Nanobody variants against an Acetobacteraceae protein of unassigned function

A phenylalanine in a loop near the target's N-terminus stands out in this binding site, offering its aromatic ring to the binder's framework. The target is a protein of unassigned function from Acetobacteraceae, possibly a single domain of it. The site also takes in a strand and an alanine-rich helical face.

Target sequence: MTTFKAFVPFGPDAQVQTIDQMTVENDPKRVSVYGRLDITHDQAGLDKARALSALLDAIVARLEAATALPEHTSSSPNTHPMNNPFA

The binder is a 125-residue nanobody (VHH), which starts as: QVQLVESGGGLVQAGGSLRLSCAASGSISTFDVMGWYRQAPGKQRELVAAILFNTLKNYADSVKGRFTISRGNAKNTVYLQMNSLSVEDTAVYYCAAAYGHTAFFEDPEEEWDYWGQGTQVTVSS

Predicted complex (target, then binder):
Amino acid sequence: MTTFKAFVPFGPDAQVQTIDQMTVENDPKRVSVYGRLDITHDQAGLDKARALSALLDAIVARLEAATALPEHTSSSPNTHPMNNPFA
Amino acid sequence: QVQLVESGGGLVQAGGSLRLSCAASGSISTFDVMGWYRQAPGKQRELVAAILFNTLKNYADSVKGRFTISRGNAKNTVYLQMNSLSVEDTAVYYCAAAYGHTAFFEDPEEEWDYWGQGTQVTVSS
């Protein structure tokens, strides 16, 4: 059991990453991004901004690759994917 | 002409530690992603750890808690601190680097732009 689990948005394994005080939680149904990220006007800020941009690019790519994603799950109306901005 | 050069491999007894280093030769742009692969005899090469810029890190389950990837202050240097080594960690370890971030979020070997020549790690029982 030595499989590397890449940080794939909506991948099969629950994963948590942090940048400073910002947390990214990832599981098959959602990516949650919360907390605080100060992007200072210096090289460290550039690194953080580029990391956040790369993360968002990866999320978008996974959503676009799943063009057959249902607009709804078979869950209740209050949990419709269309009403959940987590993607 | 970019060359990744690994160092720090060797023979260590089980329970011991090693620190691998990898540095890029020449003056080049900073890589988005650097990582470590390993290949044990008779096995496929596997990604062990990856780091995006100097921020997000990811690890194979078999090494979580024992191995730590980090970037050095020197441009395009990456380290792998390996603790609590066991015989199953015996392998050739390869440094890899990429200018795109895809290698961190997907695990296809073709997304890595440069590879080192490898350094042998042997863990004796």
């Amino acid at each position: 059991m030595t499989t590397f689990k890449a940080f794939v948005p909506f991948g099969p394994d629950a994963q948590v990453q942090t940048i400073d005080q910002m947390t990214v939680e990832n599981d098959p149904k959602r990516v949650s991004v919360y907390g605080r990220l100060d992007i200072t006007h210096d090289q460290a800020g550039l690194d953080k901004a580029r990391a956040l941009s790369a993360l968002l690019d990866a999320i978008v790519a996974r959503l676009e690759a799943a063009t057959a994603l249902p607009e709804h799950t078979s869950s209740s109306p209050n949990t419709h994917p269309m009403n959940n901005p987590f993607a | 002409q970019v060359q990744l050069v690994e160092s720090g491999g060797g023979l260590v007894q089980a329970g011991g530690s090693l620190r691998l280093s990898c540095a890029a030769s020449g003056s080049i742009s900073t890589f988005d992603v650097m990582g470590w692969y390993r290949q044990a005899p008779g096995k496929q090469r596997e990604l062990v750890a990856a780091i995006l810029f100097n921020t997000l890190k990811n690890y194979a389950d078999s090494v979580k808690g024992r191995f730590t990837i980090s970037r050095g202050n020197a441009k395009n240097t990456v380290y792998l601190q390996m603790n609590s080594l066991s015989v199953e960690d015996t392998a050739v370890y390869y440094c890899a680097a990429a200018y795109g971030h895809t290698a961190f979020f997907e695990d296809p070997e073709e997304e890595w732009d440069y590879w080192g020549q490898g350094t042998q790690v042997t863990v004796s029982s």

All structures and binding effects described here come from computation, and none has been measured at the bench. Numbering runs sequentially along each chain and follows no antibody scheme. Residues belong to the binder unless marked as the target's.

At the start, framework residues L47 and A60 join N58 of CDR2 around target F4. Elsewhere in CDR2, L52, F53 and T55 meet the helix at target A51, while L56 and K57 lie along the strand at target Q17. CDR3 contributes H101 and F105 near target A54. Each round mutates the best design so far, called the incumbent, and is judged against it.

Round 1. The binder is altered by K57→H, and its predicted grip on the target tightens. This CDR2 position makes a backbone hydrogen bond to target Q17 with either side chain. The only new contact lies elsewhere, between L52 and target A54, so the benefit may be an indirect effect on how the loop settles. H57 is carried forward.

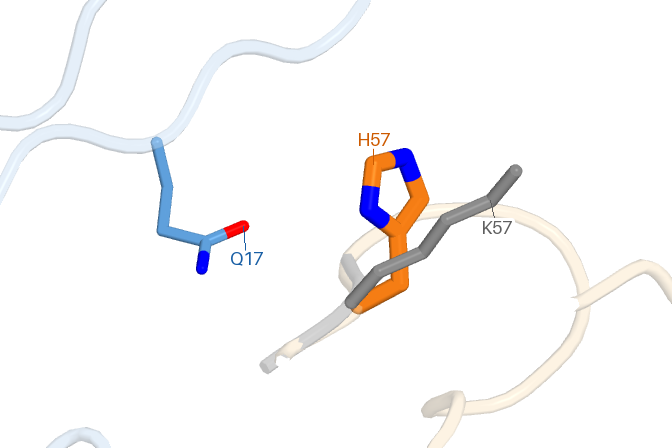
K57→H beside target Q17, with the old side chain in gray, the new one in orange and the target in blue. In every panel, a dashed line is a polar contact in that particular model; the text counts only contacts that most of the models share.

Round 2. Consider T55→V. Relative to the incumbent, the computed affinity is raised. Both CDR2 side chains rest against target I19, D47, K48 and A51. Valine keeps the branched shape of threonine but has a methyl in place of the hydroxyl, which probably suits the nonpolar surface of target I19 and A51. V55 joins the incumbent.

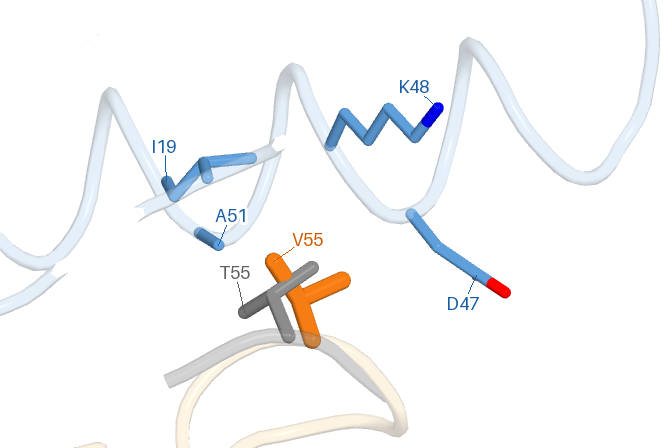
T55→V among target I19, D47, K48 and A51.

Round 3. H57→K is expected to leave binding about as it is. Restoring lysine preserves the backbone hydrogen bond to target Q17. The advantage of histidine in round 1 is not apparent now that V55 is present, which suggests that any side-chain preference here is weak or depends on context. The incumbent keeps H57.

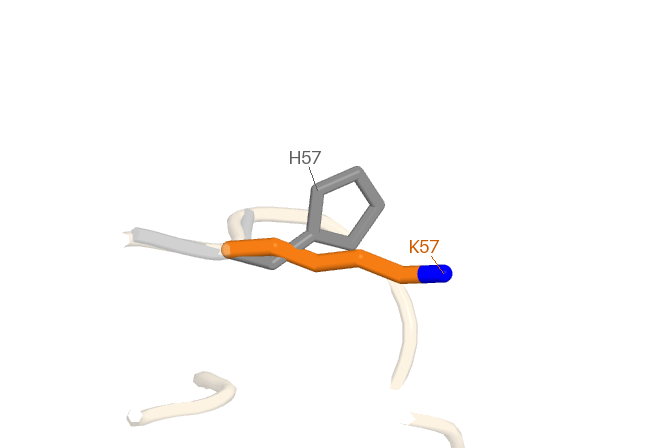
H57→K, with no target residue near enough to be drawn.

Round 4. The calculations indicate that N58→Y + H101→W + F104→E strongly disfavors complex formation. In the incumbent, N58 touches target F4 and hydrogen-bonds to the backbone of target K5, H101 lies against target A54 and D57, and F104 of CDR3 grazes target A6, F7 and Q17. The variant cannot be placed reliably on the target, so its contacts are unknown. Bulkier rings and a new negative charge arrive together, and no single mutation can be blamed. None is kept.

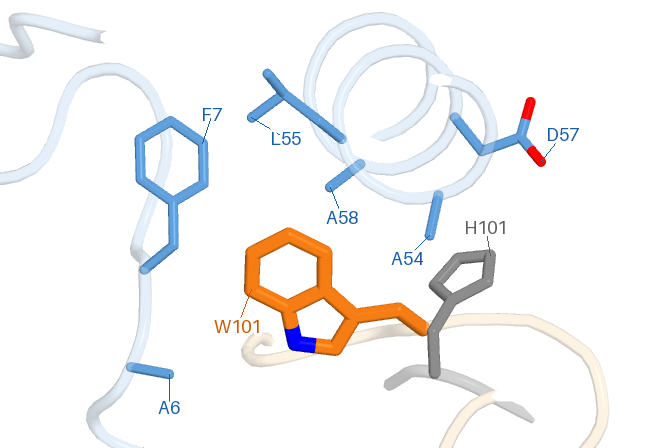
H101→W with target A6, F7, A54, L55, D57 and A58.

Round 5. The variant F105→W gives a large predicted loss of affinity. Either ring at this CDR3 position sits among target F7, A54, L55 and A58, a hydrophobic patch where loop and helix meet. With tryptophan, however, L52 loses contact with target A51. The larger indole may fit the patch poorly and shift neighbouring parts of the binder. F105 stays.

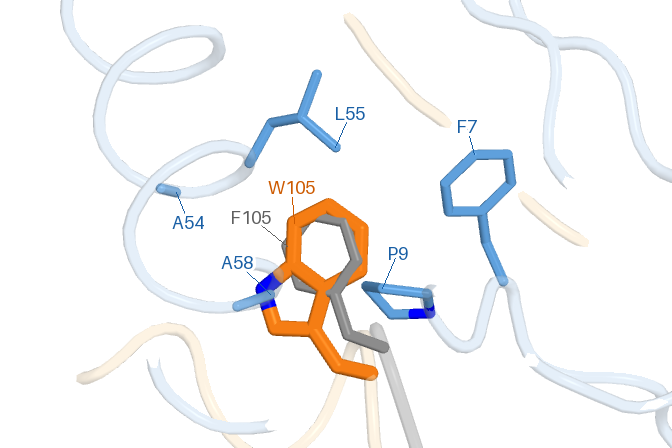
F105→W with target F7, P9, A54, L55 and A58.

Round 6. With H101→R, the modelled affinity falls. Histidine rests on target A54 and D57, whereas arginine keeps the former contact and forms a salt bridge with the latter residue. Elsewhere, L56 reaches target A51 and S62 reaches target T3, while L52 leaves target A51. A surface salt bridge often barely repays the cost of desolvating its charges and ordering a long side chain, which may be the case here. H101 is retained.

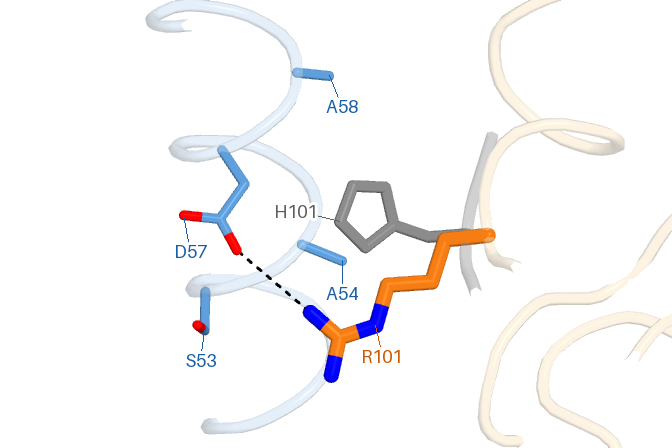
H101→R with target S53, A54, D57 and A58.

Round 7. The binder is altered by F104→I, and its predicted grip loosens greatly. Phenylalanine only brushes target A6, F7 and Q17, while isoleucine makes a main-chain hydrogen bond with the backbone of target F7. New contacts also link F53 to target D47, L56 to target A51 and N58 to target Q17, although H101 parts from target D57. These scattered shifts suggest that the phenyl ring helps set the shape of CDR3 and the way the binder sits. The mutation is dropped.

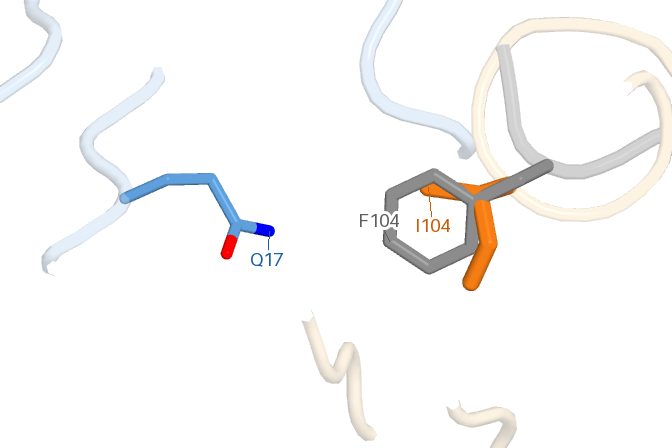
F104→I near target Q17.

Round 8. Consider F53→Y. Compared with the incumbent, the computed affinity is neither clearly raised nor lowered. Both CDR2 rings lie against target R50 and A51 on the helix. The added hydroxyl picks up no new partner, so the shared aromatic ring presumably does the work. The incumbent keeps F53.

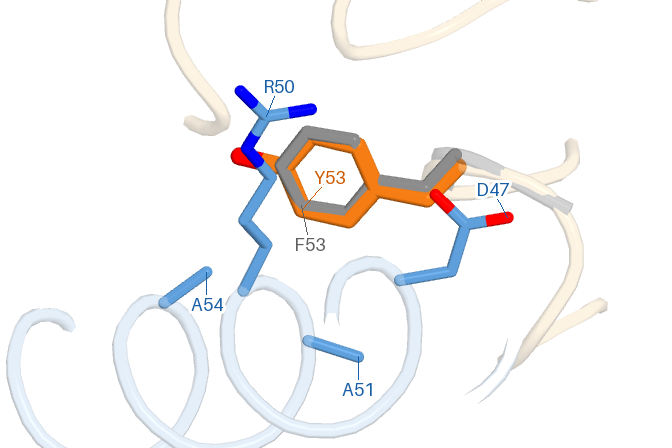
F53→Y with target D47, R50, A51 and A54.

Round 9. N58→M is expected to weaken binding sharply. Asparagine contacts target F4 and hydrogen-bonds to the backbone of target K5. Methionine gives up both interactions and lies along target K5, A6 and F7, and A60 also loses its hold on target F4. A short amide seems suited to securing this loop, since it can donate a hydrogen bond that a thioether cannot. N58 stays.

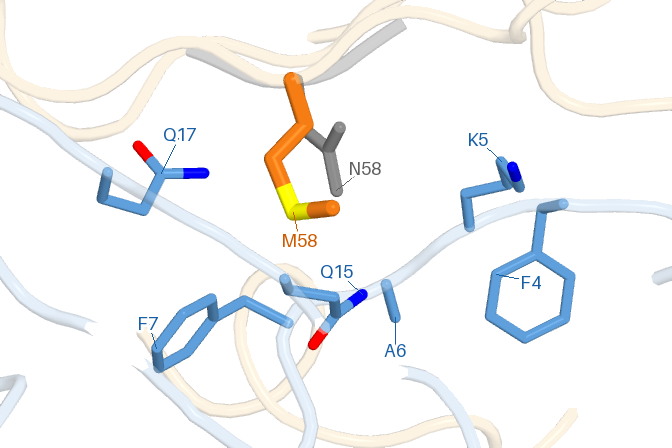
N58→M with target F4, K5, A6, F7, Q15 and Q17.

Round 10. The calculations indicate that F104→H heavily disfavors the complex. Phenylalanine makes only glancing contact with target A6, F7 and Q17, yet the histidine variant yields no trustworthy bound arrangement. Taken with round 7, this suggests that neither hydrophobicity nor a flat ring is enough alone, and that the position needs both. F104 is retained.

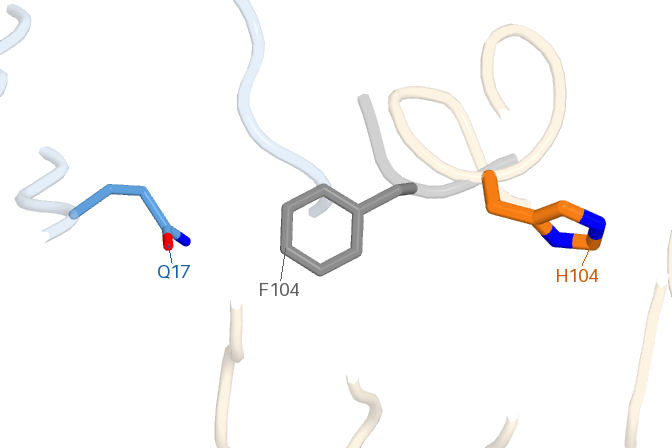
F104→H near target Q17.

Round 11. The variant L56→S gives a large predicted loss of affinity. Leucine in CDR2 presses against target Q17 and I19 on the strand, and serine scarcely reaches them. The likely cost is the loss of nonpolar cover for target I19, which a small hydroxyl side chain cannot supply. The incumbent keeps L56.

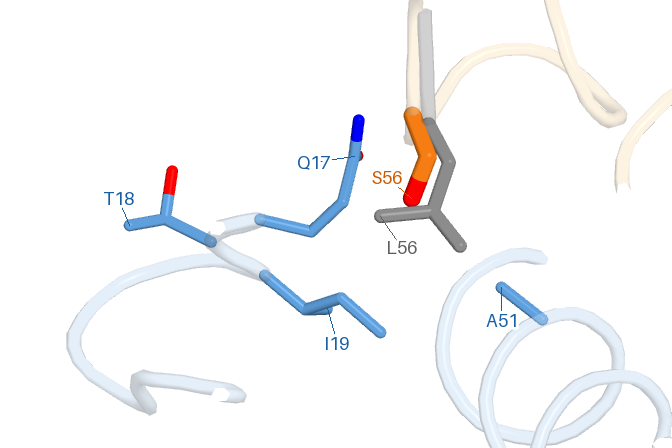
L56→S with target Q17, T18, I19 and A51.

Round 12. With D107→G, the modelled affinity falls. This CDR3 aspartate is at the fringe of the interface, just touching target F4 and A6, and glycine keeps only a faint contact with target A6. So small a change in contacts explains little. Glycine may make the loop more flexible and thus costlier to order on binding. D107 stays.

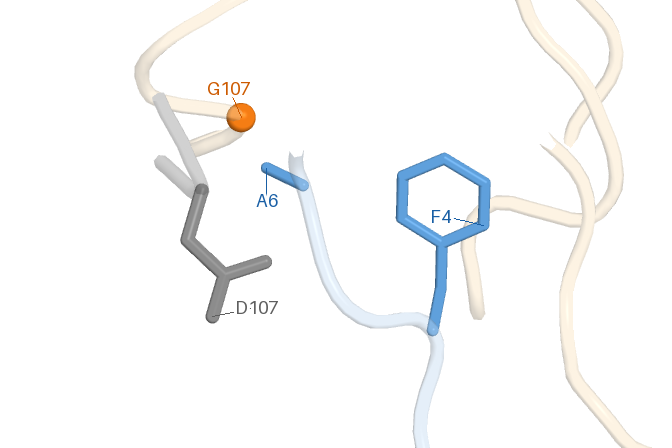
D107→G beside target F4 and A6.

Round 13. The binder is altered by F53→S + H57→F + N58→T, and its predicted grip becomes much looser. S53 gives up target R50, keeps target A51 and hydrogen-bonds to the backbone of target D47. F57 preserves the backbone bond to target Q17. T58 only skims target K5 and Q17, and both it and A60 lose target F4. New contacts from N54 to target D47 and from L56 to target A51 apparently do not compensate. The losses around target F4 echo round 9, but the three CDR2 mutations cannot be separated, and all are discarded.

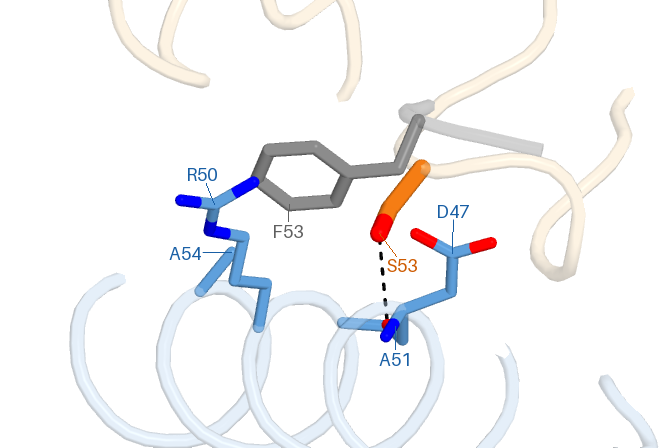
F53→S with target D47, R50, A51 and A54.

Round 14. Consider F53→S + L56→V + H101→F. Relative to the incumbent, the computed affinity is greatly lowered. S53 still touches target R50 and A51 and adds a hydrogen bond to the backbone of target D47. V56 remains on target Q17 and I19, while F101 keeps target A54 but not target D57. In addition, L52 loses target A51, and V55 loses target I19 and K48. Smaller side chains may loosen the packing of CDR2, though the CDR3 mutation could contribute too. The incumbent is unchanged.

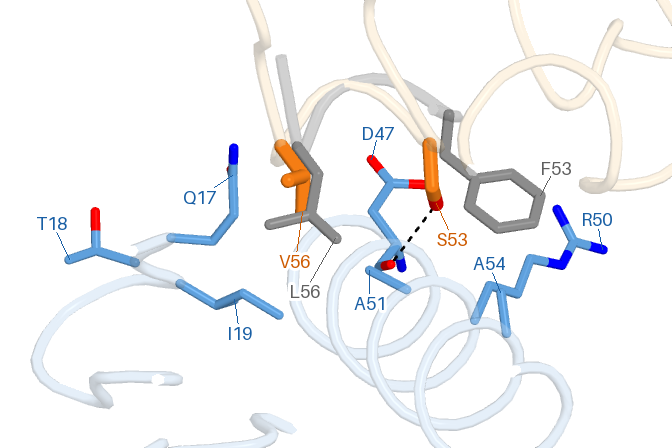
F53→S + L56→V with target Q17, T18, I19, D47, R50, A51 and A54.

Round 15. E106→S is expected to improve binding. Glutamate at this CDR3 position lightly touches target A6 and V8, and serine just reaches target A6. No new contact accounts for the gain. One possibility is that a long, charged side chain is unwelcome beside these nonpolar residues and a small, neutral one is easier to accommodate. S106 is carried forward.

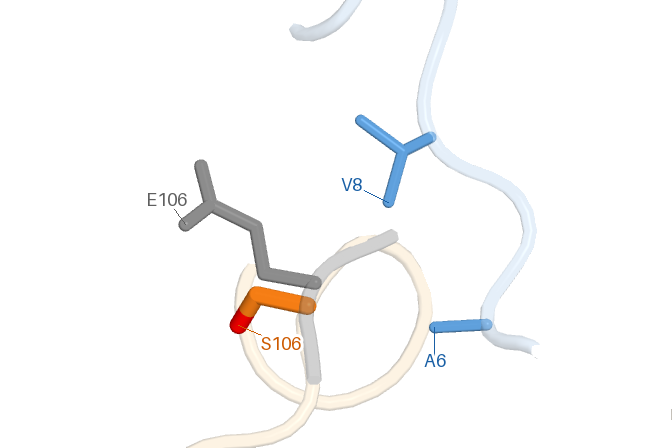
E106→S beside target A6 and V8.

Round 16. The calculations indicate that F104→V strongly disfavors complex formation. Like isoleucine, valine replaces the ring's light contacts with a backbone-to-backbone hydrogen bond to target F7, and H101 again leaves target D57. Framework D61 also loses its salt bridge to target K5. The repeated pattern supports a shaping role for phenylalanine that branched aliphatic residues do not fill. F104 stays.

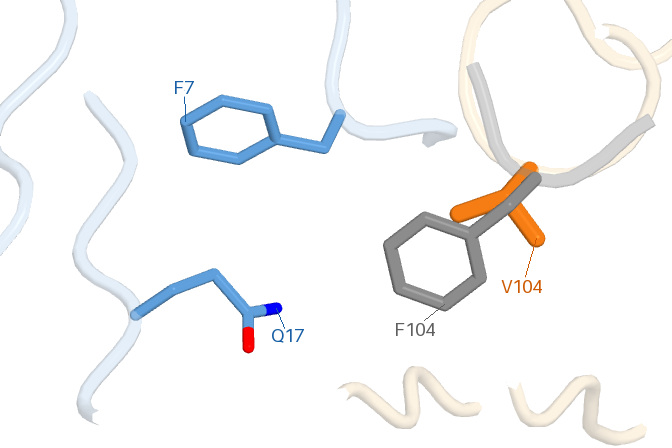
F104→V with target F7 and Q17.

Round 17. The variant A50→L + H57→R + S106→T gives a predicted gain in affinity. In CDR2, A50 hardly reaches target F4, whereas L50 sits against it. R57 maintains the backbone bond to target Q17, and T106 brushes target V8 as well as target A6. Fuller hydrophobic packing around target F4 is a plausible explanation, but no variant tests the leucine alone. All three mutations enter the incumbent.

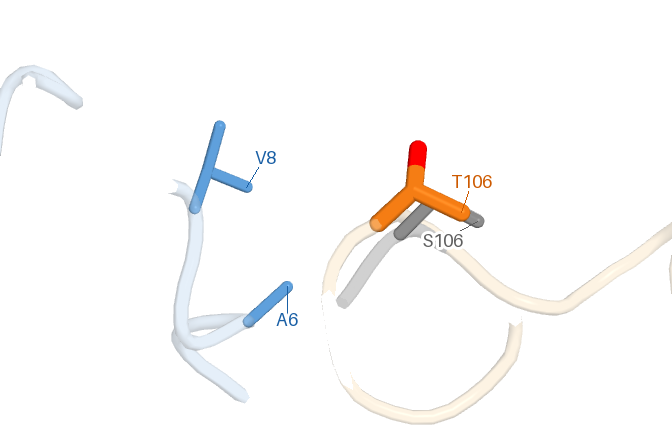
S106→T beside target A6 and V8.

Round 18. With R57→K, the modelled affinity stays about where it was. Both side chains are long and positively charged, and the hydrogen bond to target Q17 persists. A bond made through the backbone would explain why this position tolerates the exchange. The incumbent keeps R57.

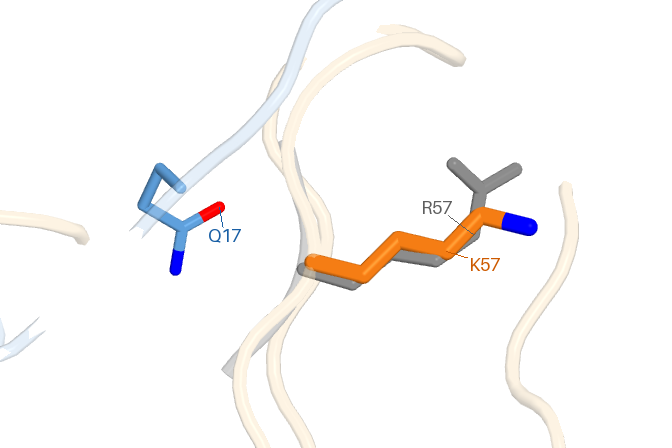
R57→K beside target Q17.

The best design overall comes from round 17 and differs from the start by A50→L + T55→V + K57→R + E106→T. It is predicted to bind far better than the starting nanobody, and its interface is modelled with confidence.

Final sequence: QVQLVESGGGLVQAGGSLRLSCAASGSISTFDVMGWYRQAPGKQRELVALILFNVLRNYADSVKGRFTISRGNAKNTVYLQMNSLSVEDTAVYYCAAAYGHTAFFTDPEEEWDYWGQGTQVTVSS

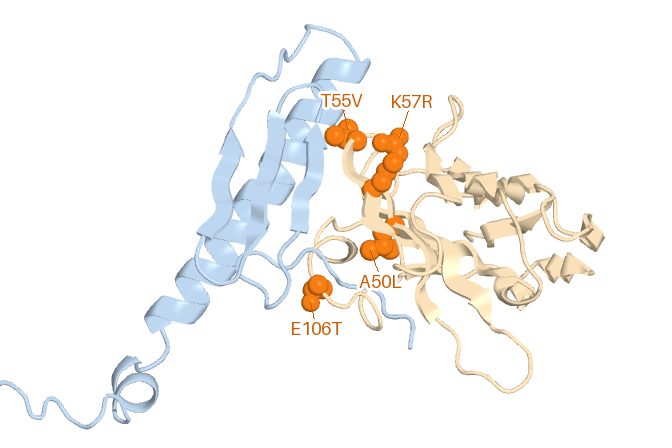
The whole final complex, with the target in pale blue, the binder in pale orange and the side chains that differ from the start as orange spheres.

The predictions favor a binder that covers the target's nonpolar patches with closely sized side chains. Target F4 is surrounded by L47, L50, A60 and N58, with asparagine preferred at 58, probably for its hydrogen bond to the backbone of target K5. Framework D61 and S62 extend the hold on that loop to target T2, T3 and K5. Between strand and helix, the favored residues are aliphatic V55 and L56, with phenylalanine or tyrosine at 53 against target R50 and A51. Binder position 57 bonds to target Q17 through the backbone and accepts lysine, histidine or arginine.

In CDR3, the predictions favor histidine at 101, phenylalanine at both 104 and 105, and a small, neutral residue at 106. They argue against tryptophan at 105, serine at 56, glycine at 107, and trading H101 for an arginine salt bridge. They also warn against treating F104 as dispensable because it makes so little contact, since every replacement tried there comes with a large predicted loss of binding.